What Makes a Nanobody Better Against a RelE/ParE Family Toxin

The target is a type II toxin-antitoxin system RelE/ParE family toxin from Pseudonocardiales, and the binder is a nanobody; both chains are numbered sequentially.

Target sequence: MTYKIEVDPEARDQIRGLPPALLNALGEVMSMLELTPWHGAPFVAANPDGSVRQIVFGHGGTTVVVYMILEHQLRVDVLKVMWVG

Starting binder sequence: QVQLQESGGGLVQAGGSLRLSCAASGNINPRNTMGWYRQAPGKEREFVASISYVGSTNYADSVKGRFTISRDNAKNTVYLQMNSLKPEDTAVYYCAVSLVFASMESGDVDYWGQGTQVTVSS

In silico complex, binder last:
Amino acid sequence: MTYKIEVDPEARDQIRGLPPALLNALGEVMSMLELTPWHGAPFVAANPDGSVRQIVFGHGGTTVVVYMILEHQLRVDVLKVMWVG
Amino acid sequence: QVQLQESGGGLVQAGGSLRLSCAASGNINPRNTMGWYRQAPGKEREFVASISYVGSTNYADSVKGRFTISRDNAKNTVYLQMNSLKPEDTAVYYCAVSLVFASMESGDVDYWGQGTQVTVSS
Repeated sequence: MTYKIEVDPEARDQIRGLPPALLNALGEVMSMLELTPWHGAPFVAANPDGSVRQIVFGHGGTTVVVYMILEHQLRVDVLKVMWVG
Repeated sequence: QVQLQESGGGLVQAGGSLRLSCAASGNINPRNTMGWYRQAPGKEREFVASISYVGSTNYADSVKGRFTISRDNAKNTVYLQMNSLKPEDTAVYYCAVSLVFASMESGDVDYWGQGTQVTVSS
């Protein structure tokens, strides 16, 4: 069972601006989102069961992908990719 | 540098079969999406099929039921089994790799192969 990944236009632009090493790291995150998207941390810590999740990736933890799980549709919408480099 | 090596194209009679292969090598994250596009003379390059690292597949409507995409992750190699070939399948077939996007759109392709000719005679 896999989730369908959709990437919002803003996130798509952010991905295209990433340096190559971060694109490779994000590829590994995308594979995880297809299989086990609930393993990401809640975006709002006070809402641990919330459907908006985040994963920190990249060396030094400088990059974050924010996504929303639409469980009934088996879909993940990638909302933002932010690099604090 | 990433290299895509395609093989398996050729001339075949209508109703026949061909199997395309594409091996990716070089400095490439093996957790990628691989796929195939094709371009007939005078037409735009069009999506044929894709397969993600985890095995999620997509097919163009024109090839569903006739073509099967598969991959060997250990070899970083994608295959396209083409059955019941028709003259309208005649095209140059291009291997494509996307590092990030599991649903591969043309704008999401990071690496293209050189192409292999498939010709289906009547």

Every structure and every binding outcome here is computed; no laboratory affinity measurement supports them.

Take N29 in the binder's CDR1, and start from the starting design as the running best. Is N29->Q a gain-of-affinity mutation?

Result: No, predicted affinity is about unchanged, and the running best stays as it was. N29's side chain hydrogen-bonds to the backbone of the target's N24. Q29 loses that bond and only grazes the target's L23 and N24. Glutamine keeps the amide but is longer, which may misplace it; the lost bond seems to cost little here.

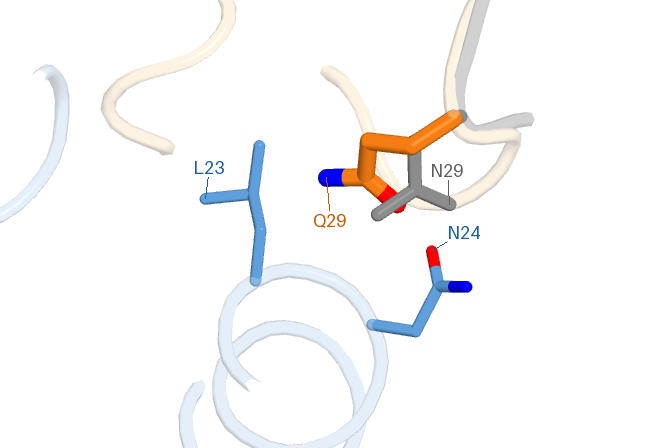
Close-up of N29->Q, with the old binder laid onto the new pose: old side chain gray, new one orange, and the target's L23 and N24 blue. Dashes in these pictures mark polar contacts in a single prediction; some don't hold up in repeat predictions, and the text doesn't count them.

Stay at the same CDR1 position, again on the starting design. Does the binder bind the target better with N29->T?

Result: About the same, by prediction, so the starting design remains the running best. The hydrogen bond from N29 to the backbone of the target's N24 disappears, and T29 makes only slight contact with N24. Threonine is smaller and has no amide, which plausibly explains the lost bond. As with glutamine, losing it barely changes the predicted outcome.

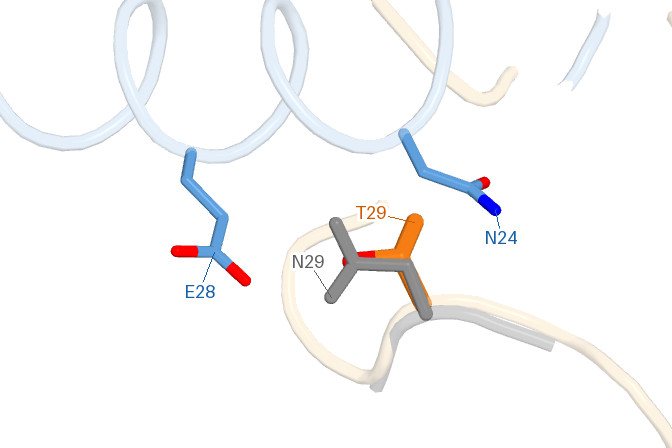
Close-up of N29->T beside the target's N24 and E28.

Move to CDR2, where S56 hydrogen-bonds to the target's E34. Does S56->T compromise binding relative to the running best?

Result: No, it is a predicted improvement, and this mutant becomes the running best. T56 keeps the bond to the target's E34 and adds one to its T2. Threonine retains serine's hydroxyl and adds a methyl group, a modest change that appears to suit this polar edge. Elsewhere, the binder's R31 gains packing on the target's G27 and a hydrogen bond to S31, and N29 bonds to N24, while F101 gives up its packing on I15.

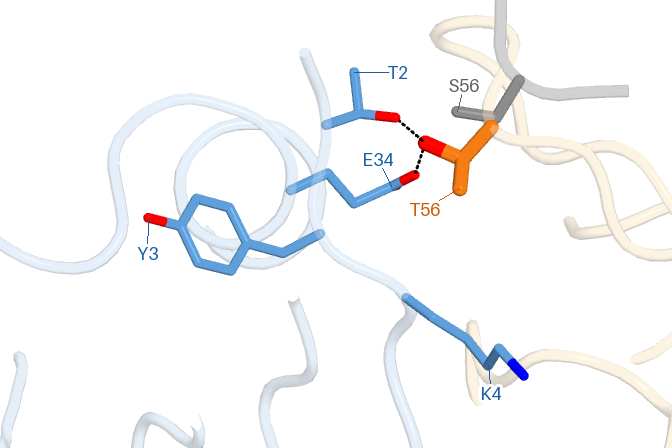
Close-up of S56->T near the target's T2, Y3, K4 and E34.

Now CDR3, where D108 sits against two target arginines. The mutation lengthens the acid by one carbon and keeps its charge. Choose one label for D108->E: beneficial, detrimental, or neutral.

Result: Detrimental, by prediction, and the running best is kept. D108 forms salt bridges with the target's R12 and R16; E108 holds only the one with R16. The whole pose shifts, and R31 loses its contacts with the target's G27 and S31, although V54 and V100 pick up some packing. The likely lesson is that length matters here as well as charge.

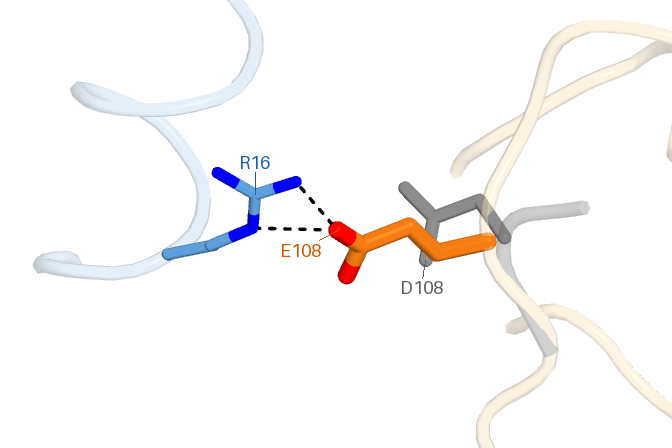
Close-up of D108->E, with the old binder laid onto the new pose, beside the target's R16.

Y53 lies in CDR2 and makes only marginal contact with the target's S31. Is Y53->R a gain-of-affinity mutation in the running best?

Result: No, it sharply reduces predicted affinity, and the running best stands. The model finds no reliable placement for the mutant, so there are no new contacts to read. Arginine replaces an aromatic ring with a long positive charge, which may not suit this spot. Y53's few contacts do not explain so large a loss.

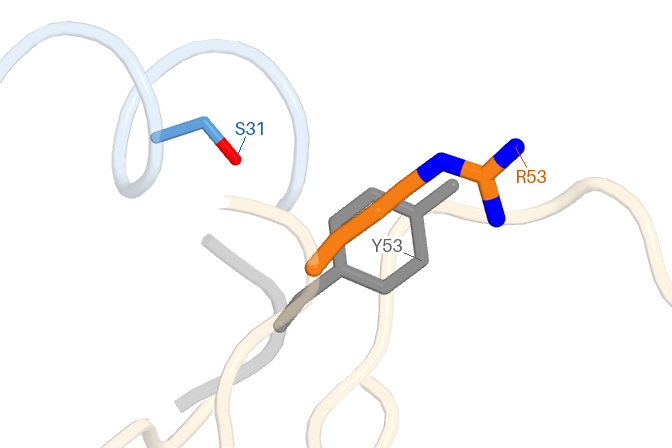
Close-up of Y53->R beside the target's S31.

Consider two mutations together: T56->S, which restores the original CDR2 residue, and A102->S in CDR3. Does the binder bind the target better with the pair?

Result: About the same, by prediction, so the running best does not change. S56 keeps the hydrogen bonds to the target's T2 and E34 and also packs against T2. S102 still packs on the target's V7, as A102 did. Both replacements are small, which probably explains why the contacts survive. Since the two came together, their separate effects, which might offset each other, cannot be told apart.

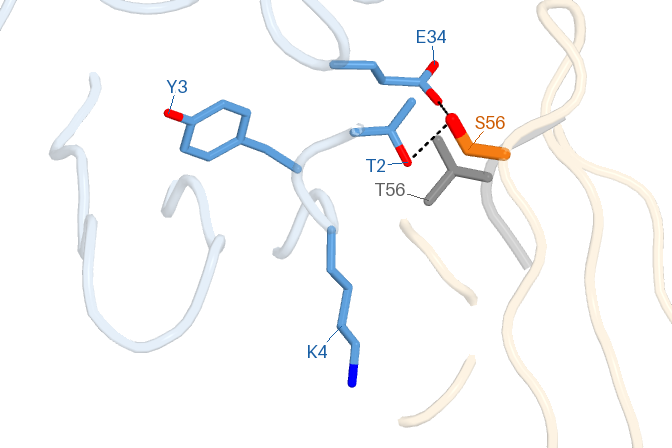
Close-up of T56->S, from the mutant that also carries A102->S, near the target's T2, Y3, K4 and E34.

S52, also in CDR2, hydrogen-bonds to the target's E34. Does S52->N compromise binding relative to the running best?

Result: Yes, it compromises predicted binding badly, and the mutant is set aside. No dependable pose comes out of the model, so the fate of the bond to the target's E34 cannot be read. Asparagine is still polar but bulkier than serine, so a shortage of room is one reasonable inference.

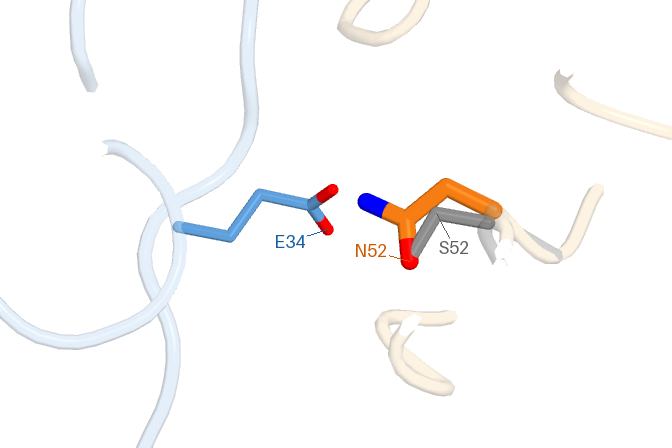
Close-up of S52->N, with the mutant laid onto the earlier design's pose, beside the target's E34.

Another pair: R31->F in CDR1 and A102->G in CDR3. In the running best, R31 packs on the target's G27 and E28 and hydrogen-bonds to S31, while A102 packs on V7. Choose one label for the pair: beneficial, detrimental, or neutral.

Result: Detrimental, and by a wide predicted margin; the running best is retained. The mutant's binding arrangement is left unresolved. Phenylalanine carries no positive charge to set against the target's acidic E28, which may contribute, but this mutant cannot divide the blame between the two mutations.

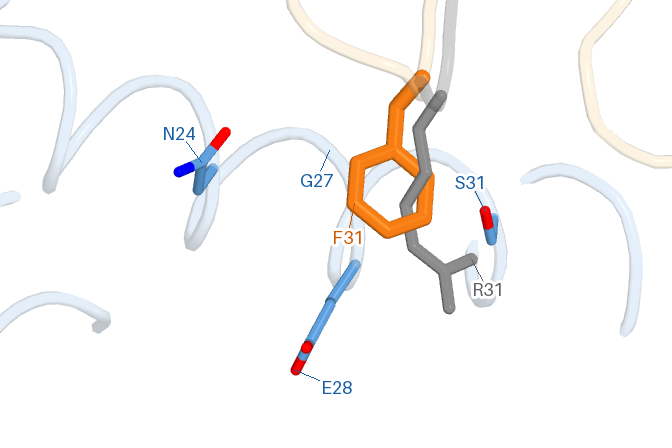
Close-up of R31->F, from the mutant that also carries A102->G, near the target's N24, G27, E28 and S31.

Return to position 56 in CDR2, where T56 hydrogen-bonds to the target's T2 and E34. Is T56->Y a gain-of-affinity mutation?

Result: No, it greatly reduces predicted affinity, and T56 stays in the running best. Tyrosine also has a hydroxyl, but places it at the end of a large aromatic ring. The model cannot settle the mutant against the target. Serine and threonine both give usable poses here, so the ring's size is the likelier problem.

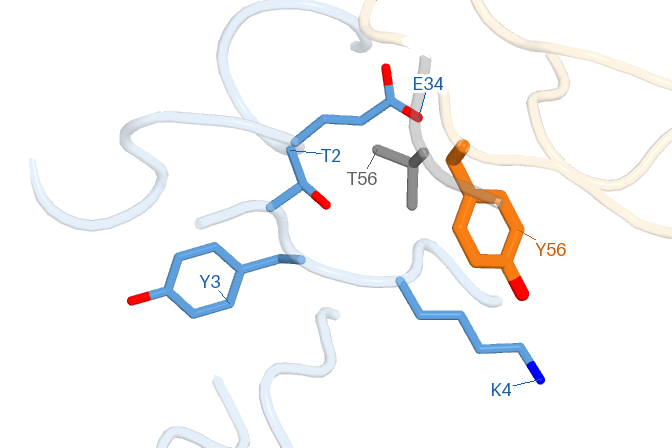
Close-up of T56->Y near the target's T2, Y3, K4 and E34.

Next, two CDR3 acids are neutralized together: D108->N and D110->N. D108 salt-bridges to the target's R12 and R16, and D110 to R16. Does the binder bind the target better with both mutations?

Result: No, it is predicted to bind far worse, so both acids remain in the running best. Asparagine is close to aspartate in size but has no negative charge, so it cannot form a salt bridge with either arginine. That is the probable reason the confident pose is lost, though the pair does not show which acid matters more.

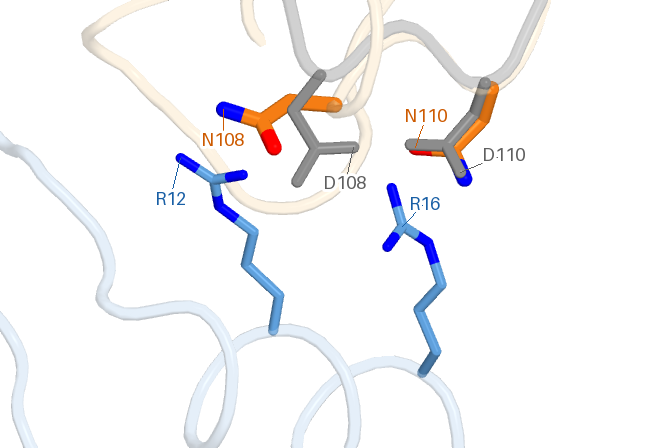
Close-up of D108->N and D110->N, with the mutant laid onto the earlier design's pose, beside the target's R12 and R16.

Here R31->A in CDR1 is combined with S52->T in CDR2. R31 touches the target's G27, E28 and S31; S52 hydrogen-bonds to E34. Does the pair compromise binding relative to the running best?

Result: Yes, severely, by prediction, and the running best carries on unchanged. The modelled complex is no longer trustworthy. Alanine removes both the reach and the charge of arginine, a plausible source of trouble beside the acidic E28. Threonine adds bulk at position 52, however, so the loss cannot be assigned to either mutation alone.

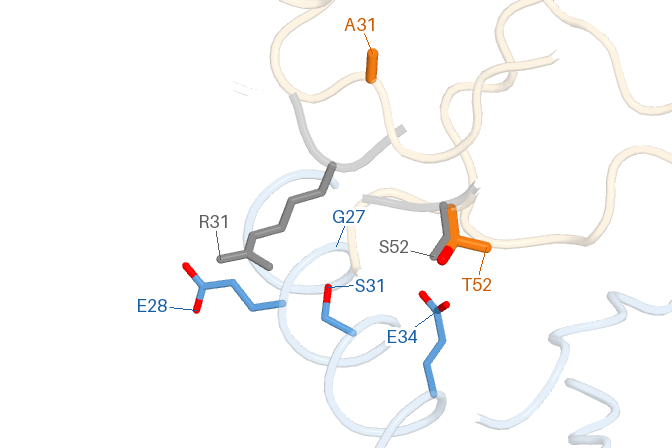
Close-up of R31->A and S52->T, with the mutant laid onto the earlier design's pose, near the target's G27, E28, S31 and E34.

Two more mutations arrive together: N29->H in CDR1 and M104->L in CDR3. N29 hydrogen-bonds to the target's N24 and to the backbone of L23; M104 has no lasting contact with the target. Choose one label for the pair: beneficial, detrimental, or neutral.

Result: Beneficial, by prediction, and this double mutant becomes the running best. H29 packs on the target's L23 in place of the earlier hydrogen bonds, perhaps because its aromatic ring suits a greasy neighbour. L104 still has no steady contact, while the binder's F101 regains packing on I15. The credit belongs to the pair, not to either mutation.

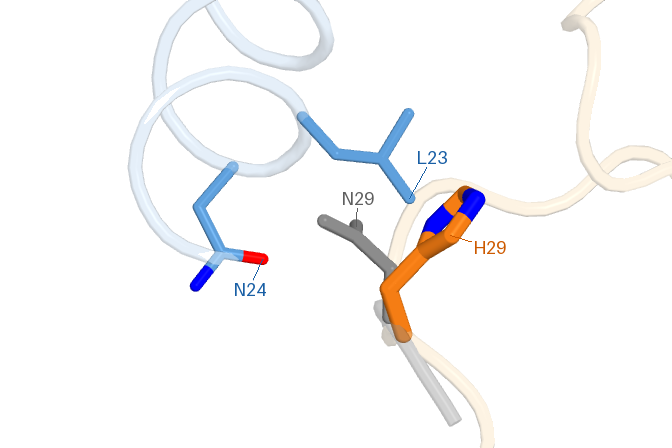
Close-up of N29->H, from the mutant that also carries M104->L, near the target's L23 and N24.

Y53 in CDR2 can now be questioned again on this new background. Is Y53->R a gain-of-affinity mutation here?

Result: No, predicted affinity again falls steeply, and Y53 is kept. This time there is a pose to inspect: R53 only skims the target's G27 and S31. Around it, R31 loses its hydrogen bond to S31, N58 its packing on K4, and V100 its packing on I15. The long, charged side chain appears to bring nothing that repays those losses.

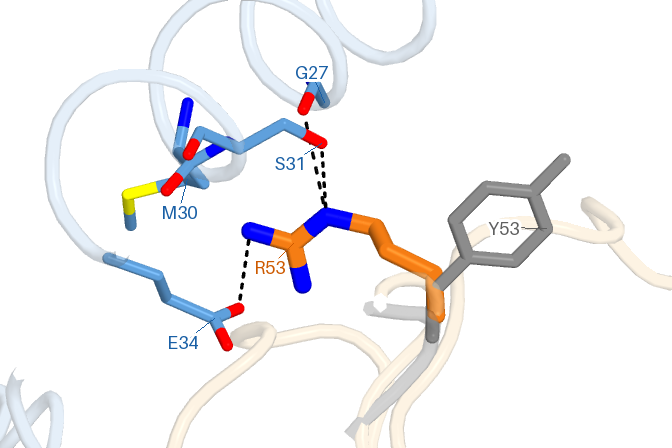
Close-up of Y53->R in the H29 and L104 background, near the target's G27, M30, S31 and E34.

L99, in CDR3, lightly touches the target's I15 and L23. Does the binder bind the target better with L99->Y?

Result: No, it is predicted to bind far worse, and the running best is unaltered. Tyrosine is larger than leucine and adds a polar hydroxyl, which may be unwelcome near greasy residues. With no confident placement of the mutant, and so little contact beforehand, the size of the drop remains largely unexplained.

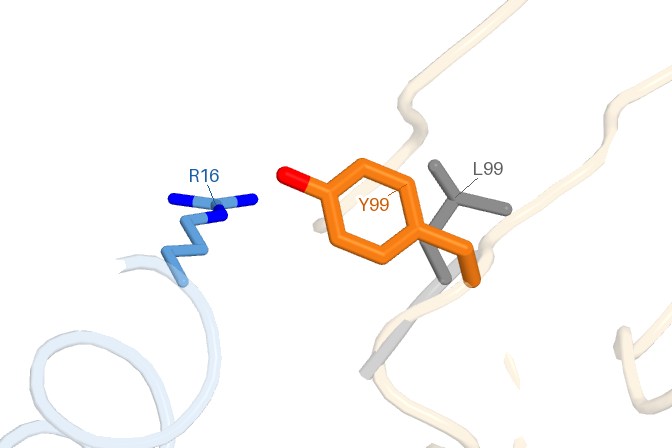
Close-up of L99->Y beside the target's R16.

Back in CDR1, H29 packs on the target's L23. Does H29->Q compromise binding relative to the running best?

Result: Yes, it compromises predicted binding heavily, so H29 is kept. Q29 packs on the target's N24 instead of L23, and the pose shifts. R31 loses its contacts with G27 and S31, and T56 its packing on T2, despite some new packing from V54, V100 and F101. Losing the aromatic ring may matter, yet glutamine was about neutral in the starting design, so the effect depends on the background.

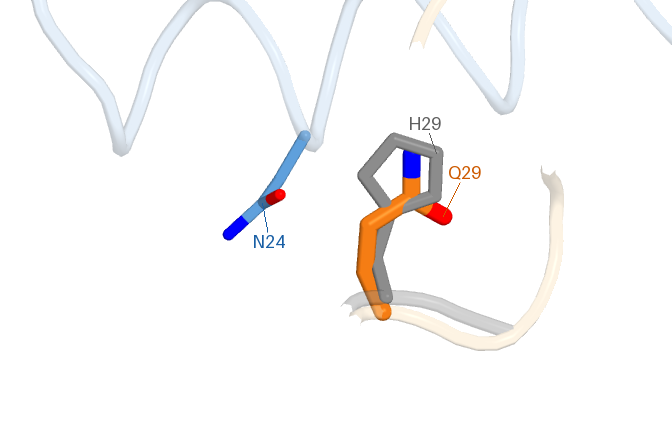
Close-up of H29->Q, with the old binder laid onto the new pose, beside the target's N24.

V100 in CDR3 packs against the target's R12, I15 and R16. Choose one label for V100->W: beneficial, detrimental, or neutral.

Result: Detrimental, with a large predicted loss, and V100 remains. Tryptophan is much bulkier than valine, so it may simply not fit in the space between the chains. The model offers no pose firm enough to show where the ring would go.

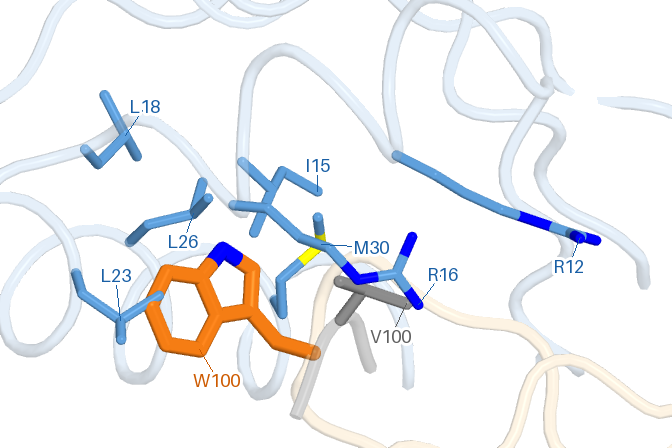
Close-up of V100->W, with the mutant laid onto the earlier design's pose, near the target's R12, I15, R16, L18, L23, L26 and M30.

A gentler change at the same CDR3 position keeps the side chain greasy and adds one carbon. Is V100->L a gain-of-affinity mutation?

Result: No, it strongly reduces predicted affinity, and the running best keeps V100. Leucine could in principle still pack on the target's R12, I15 and R16, but the mutant yields no reliable pose. Taken with tryptophan, this hints that added size is poorly tolerated here, even when the greasy character is preserved.

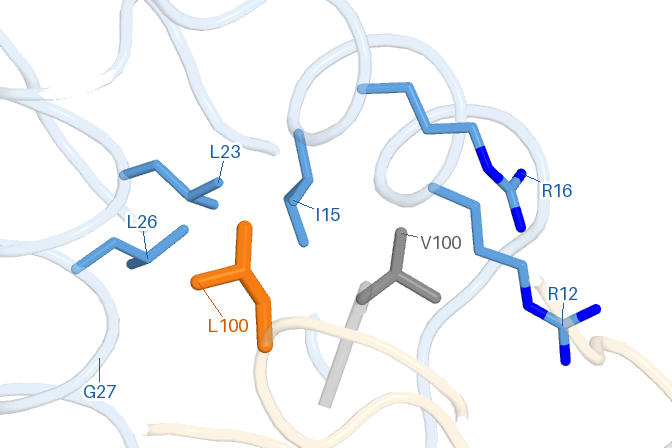
Close-up of V100->L, with the mutant laid onto the earlier design's pose, near the target's R12, I15, R16, L23, L26 and G27.

R31 in CDR1 now changes on its own. It packs on the target's G27 and E28 and hydrogen-bonds to S31. Does the binder bind the target better with R31->N?

Result: No, much worse, by prediction, and R31 stays in the running best. Asparagine is polar but shorter and uncharged, so it cannot offer the acidic E28 a positive partner. That is a likely reason the model loses its confident pose, and here no second mutation clouds the reading.

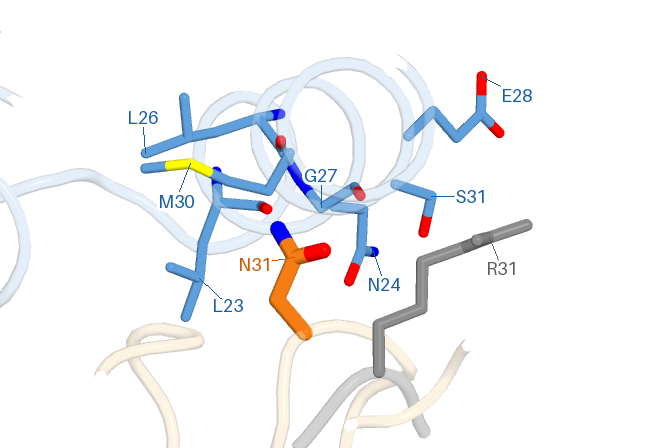
Close-up of R31->N, with the mutant laid onto the earlier design's pose, near the target's L23, N24, L26, G27, E28, M30 and S31.

S103, in CDR3, packs on the target's K4, hydrogen-bonds to E6, and shares a backbone-to-backbone hydrogen bond with I5. Does S103->M compromise binding relative to the running best?

Result: No, it is a predicted improvement, and this mutant becomes the running best. M103 itself has no steady contact with the target, so its own contacts do not explain the gain. Nearby, T56 packs on K4, and A102 and L104 pack on E6. E105 loses its salt bridge with K4 but is no longer close to the like-charged E6, a relief that may help.

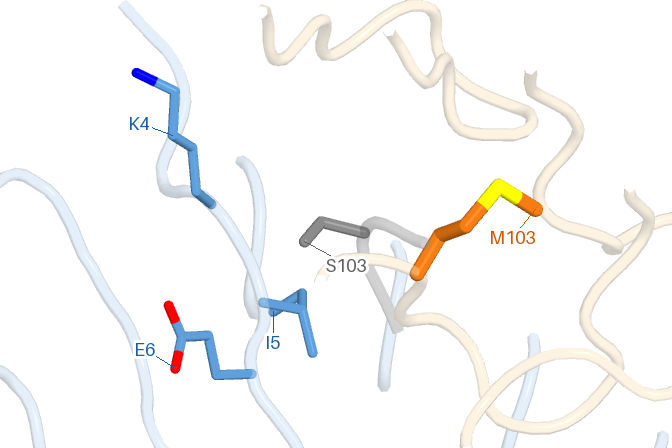
Close-up of S103->M near the target's K4, I5 and E6.

The overall best is this last mutant, which carries S56->T, N29->H, M104->L and S103->M. It is predicted to bind far better than the starting design, through an interface modelled with moderate confidence.

Final binder sequence: QVQLQESGGGLVQAGGSLRLSCAASGNIHPRNTMGWYRQAPGKEREFVASISYVGTTNYADSVKGRFTISRDNAKNTVYLQMNSLKPEDTAVYYCAVSLVFAMLESGDVDYWGQGTQVTVSS

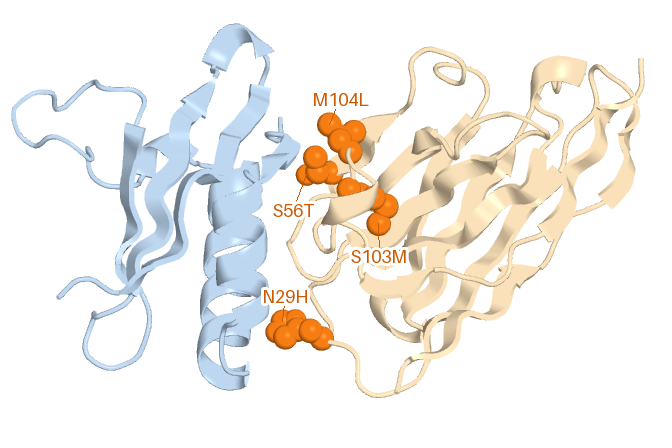
The whole final complex, with the target pale blue, the binder pale orange, and the side chains that differ from the starting design shown as orange spheres.

So what does this target want from a binder? The predictions favor a positive charge at binder position 31, facing the target's E28: asparagine fails there alone, and phenylalanine and alanine fail in pairs. They favor acids in CDR3 facing the target's R12 and R16. At 108, aspartate is preferred to the longer glutamate, and removing the charge from 108 and 110 together is heavily penalized, though 110 is never tested alone.

In CDR2, the predictions favor small hydroxyl side chains near the target's E34. Serine suits position 52, where asparagine fails alone and threonine fails alongside R31->A. Threonine improves on serine at 56 in the starting design, though reverting it together with A102->S is about neutral; tyrosine there is best avoided. Y53 is worth keeping, since arginine fails on two backgrounds.

In CDR3, compact greasy residues are favored: valine at 100, not leucine or tryptophan, and leucine at 99, not tyrosine. F101, never varied, packs on the target's I15, L23, L26 and M30, so a greasy side chain looks sensible there. Histidine at 29 is favored in the later background, but its gain arrived with L104, and their shares remain unknown. Methionine at 103 is favored too, for reasons the contacts leave open.